# Changing a minibinder against a TauD/TfdA-like protein

The target, a TauD/TfdA-like domain-containing protein from Eurotiales: MSIGEYSVDHFQTLPSLEVARTNFVNLNGDDLVKDVFRKFFVEQGMDRTFGLAMLHRHFDLKPGEMLVDYQGTSVPWDAGHVSGMKPPQPAIWAVSSDGEFKPTEFYFSEEKGLTIGEEELRFMKRFQELLREHKVTQSFGLCRYPGDDFNGLCEITHGRANINLKPNDWPKNLSAVDTAWFFWEPIWTRGCRCTCNARSPDHPHGVHIYTVSGYRRQ

The starting binder, 89 residues long: PPPRDLLAIIIVKPRPDGLKISSLLIDDDGVAIGAREAFVRTERELRRLEREVLRIARDWYRAVGEREAFRVFKENLRRAFDDIARHLR

The site centers on a target strand running from His208 to Val212. The binder's first strand pairs with it through backbone hydrogen bonds from Ala8, Ile10 and Val12, while its second helix lies against the same stretch and the target loop that follows, Ser213 to Tyr215. All structures and binding changes here come from a computer model's assessment of predicted interfaces, and none is measured.

## Ile26→Gly

What happens when Ile26, in the binder's second strand, loses its side chain? Predicted affinity is about the same. Neither isoleucine nor glycine holds a steady contact with the target here, so there is apparently little to lose. The starting design stays.

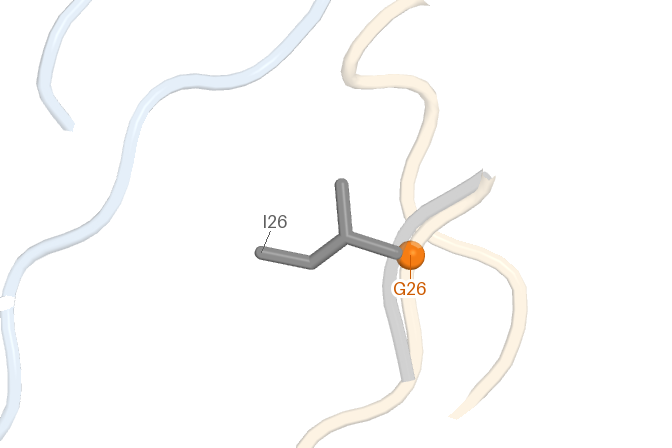
Ile26→Gly, with no target residue near enough to draw; in these close-ups the old side chain is gray, the new one orange and target residues blue. Throughout, dashed lines are the polar contacts of just the one model drawn; some don't hold up in repeat predictions, and the text doesn't count them.

## Tyr61→His

How does histidine compare with Tyr61 in the binder's first helix? The two finish roughly level in the prediction. Tyrosine hydrogen-bonds to the backbone of target Gly214, while the shorter histidine makes no lasting contact. That bond seems dispensable, though a new contact between binder Lys13 and target Val207 may offset its loss. Tyrosine stays.

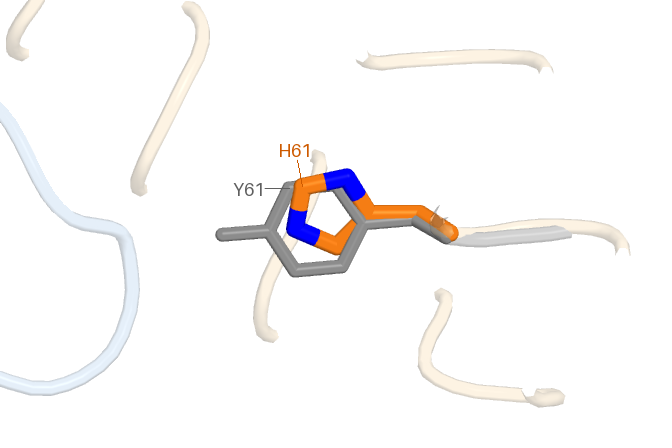
Tyr61→His, with no target residue close enough to show.

## Ile84→Val

And if Ile84, in the binder's second helix, is trimmed to valine? Predicted binding hardly moves. Both side chains rest against target Tyr210, suggesting that either branched hydrophobic residue can cover this part of the ring. The change is not kept.

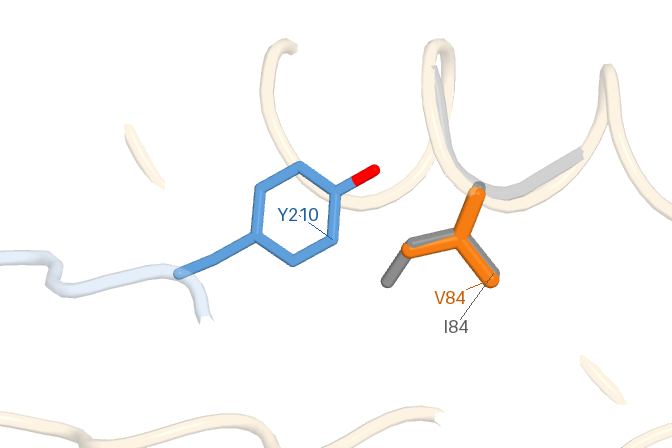
Ile84→Val beside target Tyr210.

## Val31→Arg

What does arginine do in place of Val31, in a binder loop? This variant is predicted to bind better. Valine has no steady partner, whereas arginine lies against target His81 and hydrogen-bonds to its backbone. A long side chain with a hydrogen-bonding tip can plausibly reach surface that valine cannot. With Arg31, this becomes the best design so far.

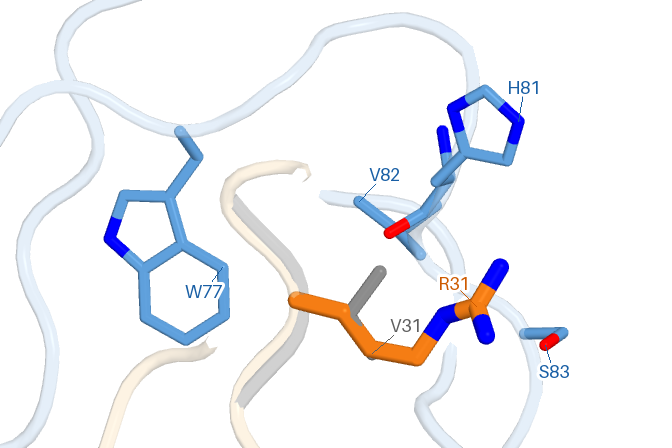
Val31→Arg with target Trp77, His81, Val82 and Ser83.

## Arg36→Lys

Does it matter which positive residue occupies position 36, in the binder's third strand? By the model, it makes little difference. Arginine has no consistent contact and lysine only grazes target Tyr70, so neither appears to contribute much. Arg36 remains.

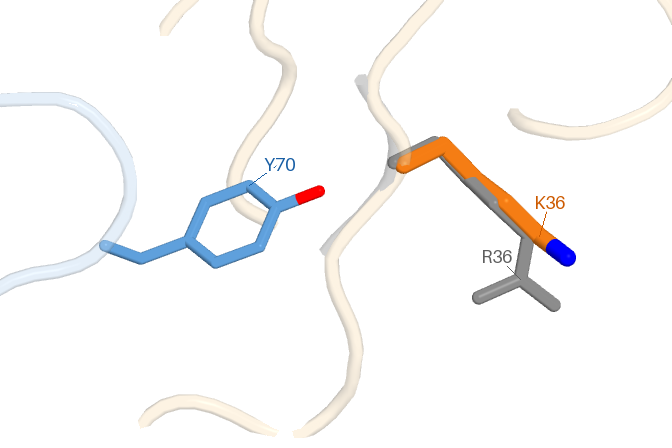
Arg36→Lys near target Tyr70.

## Ala32→Lys

What follows from putting lysine at Ala32 in the binder loop? Predicted affinity is far lower. Alanine sits against target Trp77, and with lysine the model cannot place the binder with confidence. There are thus no new contacts to interpret, but a long, charged side chain probably fits poorly where a methyl group meets the tryptophan. Alanine is retained.

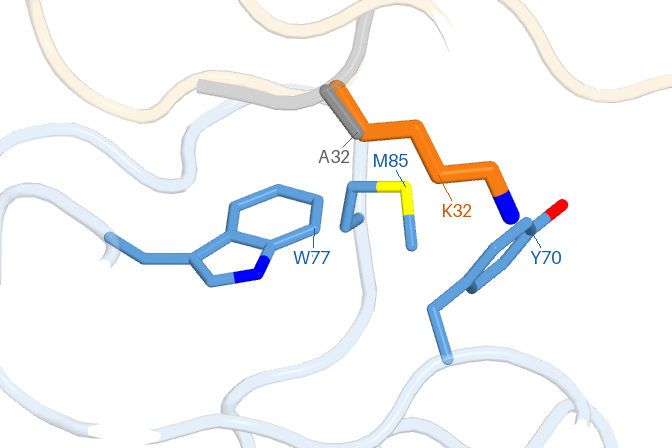
Ala32→Lys, overlaid on the earlier design's pose, with target Tyr70, Trp77 and Met85.

## Arg15→Lys

How does the same arginine-to-lysine swap fare at position 15, in the binder's first strand? It comes out behind in the prediction. Arginine forms a salt bridge with target Asp169, which lysine fails to sustain, and binder Lys13 also loses touch with that aspartate. Binder Arg31 moves from target His81 to a salt bridge with Glu65. Positive charge alone seems insufficient at position 15, where arginine's reach and broad guanidinium group may matter. Arg15 stays.

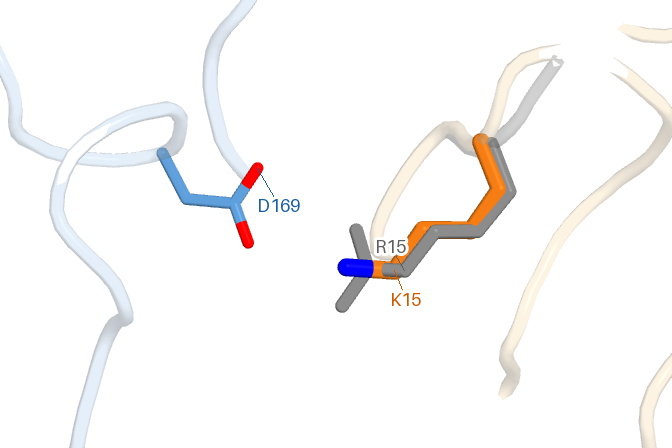
Arg15→Lys with target Asp169.

## Ala8→Leu

What if Ala8, in the same binder strand, grows to leucine? The change is predicted to diminish binding. Leucine keeps the backbone bond to target Val212 and adds packing against it. Elsewhere, though, contacts shuffle: some form, while binder Ile26, Arg31 and Ala32 part from target Val75, His81 and Trp77, respectively. The extra bulk may shift how the binder sits, costing more than it gains. Alanine stays.

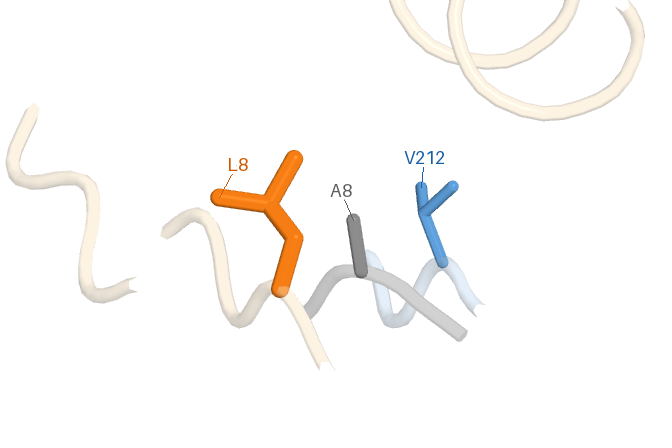
Ala8→Leu beside target Val212.

## Arg31→Met

How does methionine compare with the binder's newly acquired Arg31? By the model, this variant is less likely to bind. Methionine leans on target Asp78, but arginine's packing and backbone hydrogen bond at target His81 are gone. Since both valine and methionine trail arginine, its charged, hydrogen-bonding tip probably counts for more than length alone. Arg31 is kept.

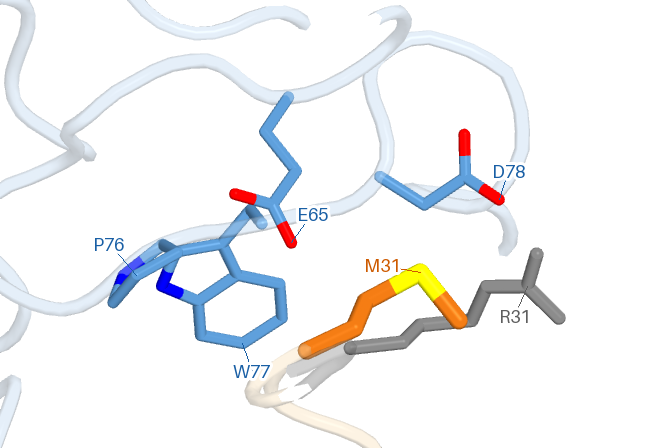
Arg31→Met with target Glu65, Pro76, Trp77 and Asp78.

## His87→Arg

What comes of arginine at His87, near the end of the binder's second helix? Predicted affinity is higher. Histidine simply packs against target His208. Arginine preserves that contact and hydrogen-bonds to both His208 and target Tyr210, likely helped by its length and multiple donors. Binder Lys13 also gains a bond to the backbone of target Asn164, and binder Ile10 settles against Tyr210, although Arg31 no longer packs against target His81. Carrying Arg31 and Arg87, this is the best design so far.

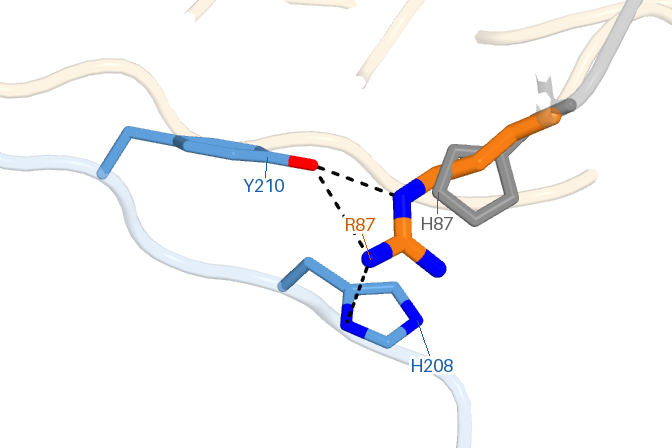
His87→Arg with target His208 and Tyr210.

## Ile10→Gln

What is the effect of glutamine at Ile10, in the binder's first strand? The variant is predicted to bind much worse. Both residues pair with the backbone of target Tyr210 and touch its side chain, so local contacts do not explain the drop. Farther off, binder Lys13 loses its bond to target Asn164, and binder Glu37 leaves target Tyr70. A polar amide may be a poor substitute for a hydrophobic, strand-favoring residue beside this ring. Isoleucine remains.

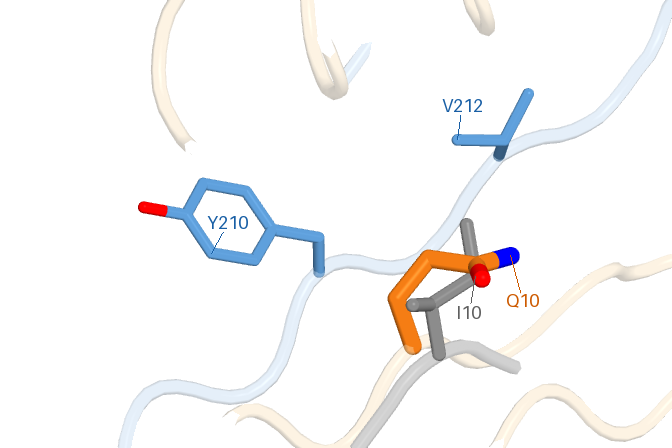
Ile10→Gln with target Tyr210 and Val212.

## Phe73→Tyr

What does an added hydroxyl do at Phe73, in the binder's second helix? It is predicted to weaken binding. Either ring lies against target Val212 and Ser213, but with tyrosine, binder Ile10 loses its packing on target Tyr210 and binder Glu37 separates from target Tyr70. A new salt bridge from binder Arg31 to target Asp78 evidently does not compensate. The hydroxyl, which finds no hydrogen-bond partner on the target, may disturb the fit. Phenylalanine stays.

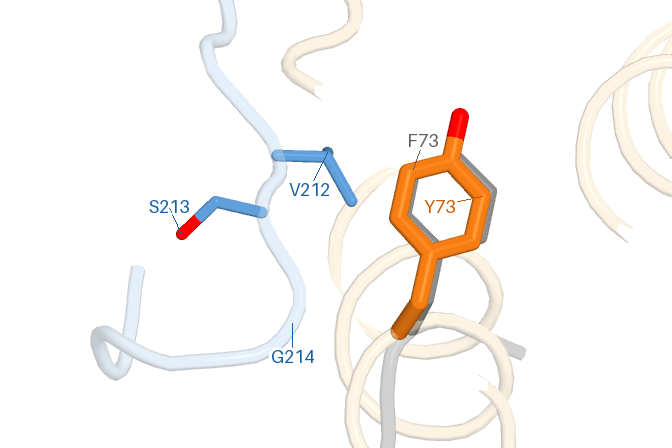
Phe73→Tyr with target Val212, Ser213 and Gly214.

## Glu66→Phe

What about phenylalanine at Glu66, in the loop between the binder's helices? This variant falls far behind in the prediction. Glu66 hydrogen-bonds to target Tyr215 in the starting design, but has no steady contact in the best design so far, and phenylalanine makes none either. The cause looks indirect, perhaps an altered loop. Despite some new bonds elsewhere, binder Asp5, Lys13 and Arg15 lose their links to target Tyr215, Asn164 and Asp169, respectively. Glutamate is retained.

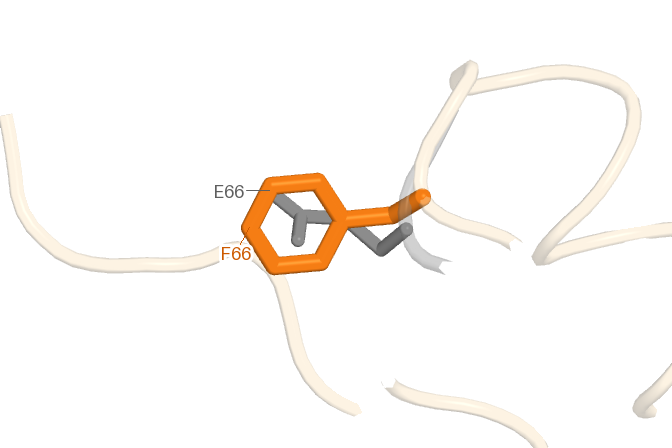
Glu66→Phe, with no target residue within drawing distance.

## Arg15→Asp

How does the binder respond to reversing the charge at Arg15? Predicted affinity drops sharply. The salt bridge to target Asp169 disappears, and aspartate finds no replacement contact. Lysine also loses the bridge but costs less, which suggests an added penalty for bringing a negative charge near Asp169. Arg15 stays.

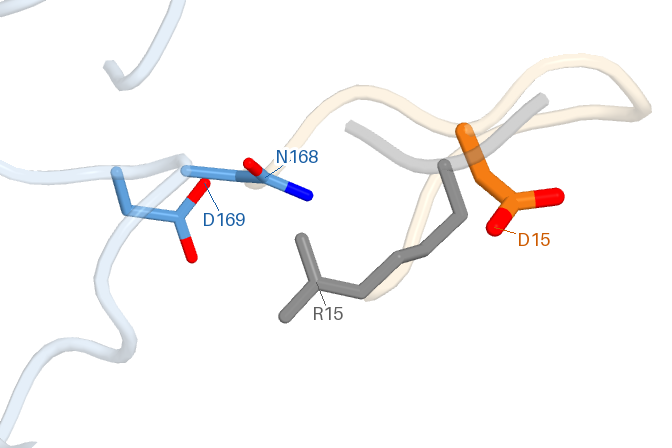
Arg15→Asp with target Asn168 and Asp169.

## Glu37→Ser

What happens with serine in place of Glu37, in the binder's third strand? The change is predicted to boost binding. Glutamate packs against target Tyr70 and Gln71, with a backbone-mediated hydrogen bond to Tyr70. Serine gives up Gln71 but keeps both interactions with Tyr70 and adds a further hydrogen bond to it. A small hydroxyl seems better suited to this spot than a long, charged side chain. Ser37 is carried forward.

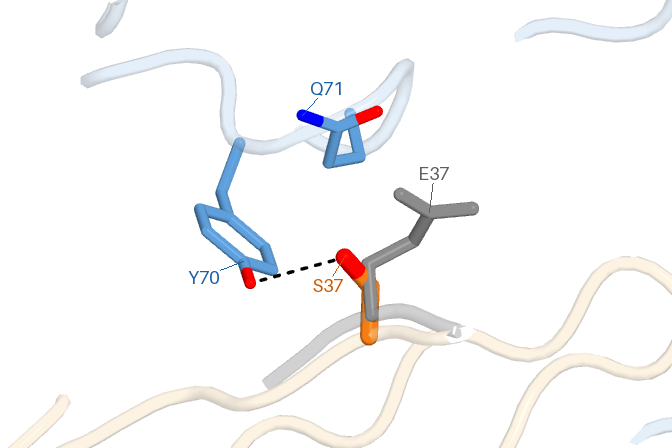
Glu37→Ser with target Tyr70 and Gln71.

## What this target wants from a binder

The best design overall combines Val31→Arg, His87→Arg and Glu37→Ser. It is predicted to bind far better than the starting design, and its interface is modelled with confidence.

Its sequence is: PPPRDLLAIIIVKPRPDGLKISSLLIDDDGRAIGARSAFVRTERELRRLEREVLRIARDWYRAVGEREAFRVFKENLRRAFDDIARRLR

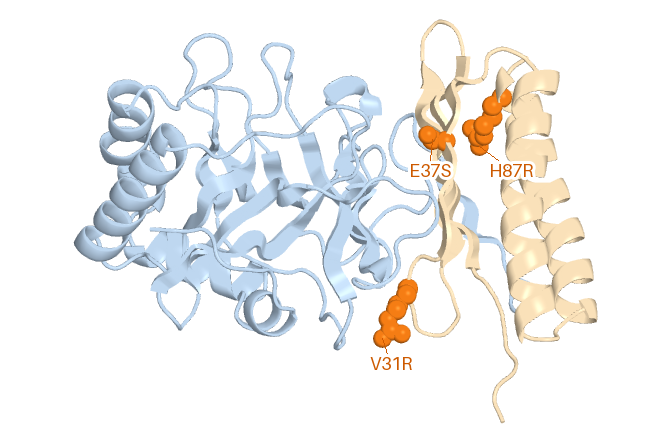
The final complex, with the target pale blue, the binder pale orange and the side chains that differ from the start as orange spheres.

The predictions favor a paired strand supported by hydrophobic packing. Binder positions 8, 10 and 12 bond to the backbones of target Val212, Tyr210 and His208, with small alanine preferred at 8 and hydrophobic isoleucine at 10. From the binder's helix, Phe73 covers target Val212, and either isoleucine or valine at 84 covers Tyr210.

Around this core, the model favors arginine at binder position 15 for target Asp169, at 87 for target His208 and Tyr210, and at 31. Arg31 changes partners between variants, ending in a salt bridge with target Glu65 and packing against Asp78. Small side chains suit the neighboring aromatic patch, with binder Ala32 against target Trp77 and binder Ser37 bonded to target Tyr70.

Binder positions 26, 36 and 61 tolerate the changes tried. The predictions argue against extra bulk at 8, lysine at 32, a polar amide at 10, a hydroxyl on the ring at 73, methionine at 31, and lysine or especially aspartate at 15. They also disfavor phenylalanine at 66, even though it makes no steady contact with the target.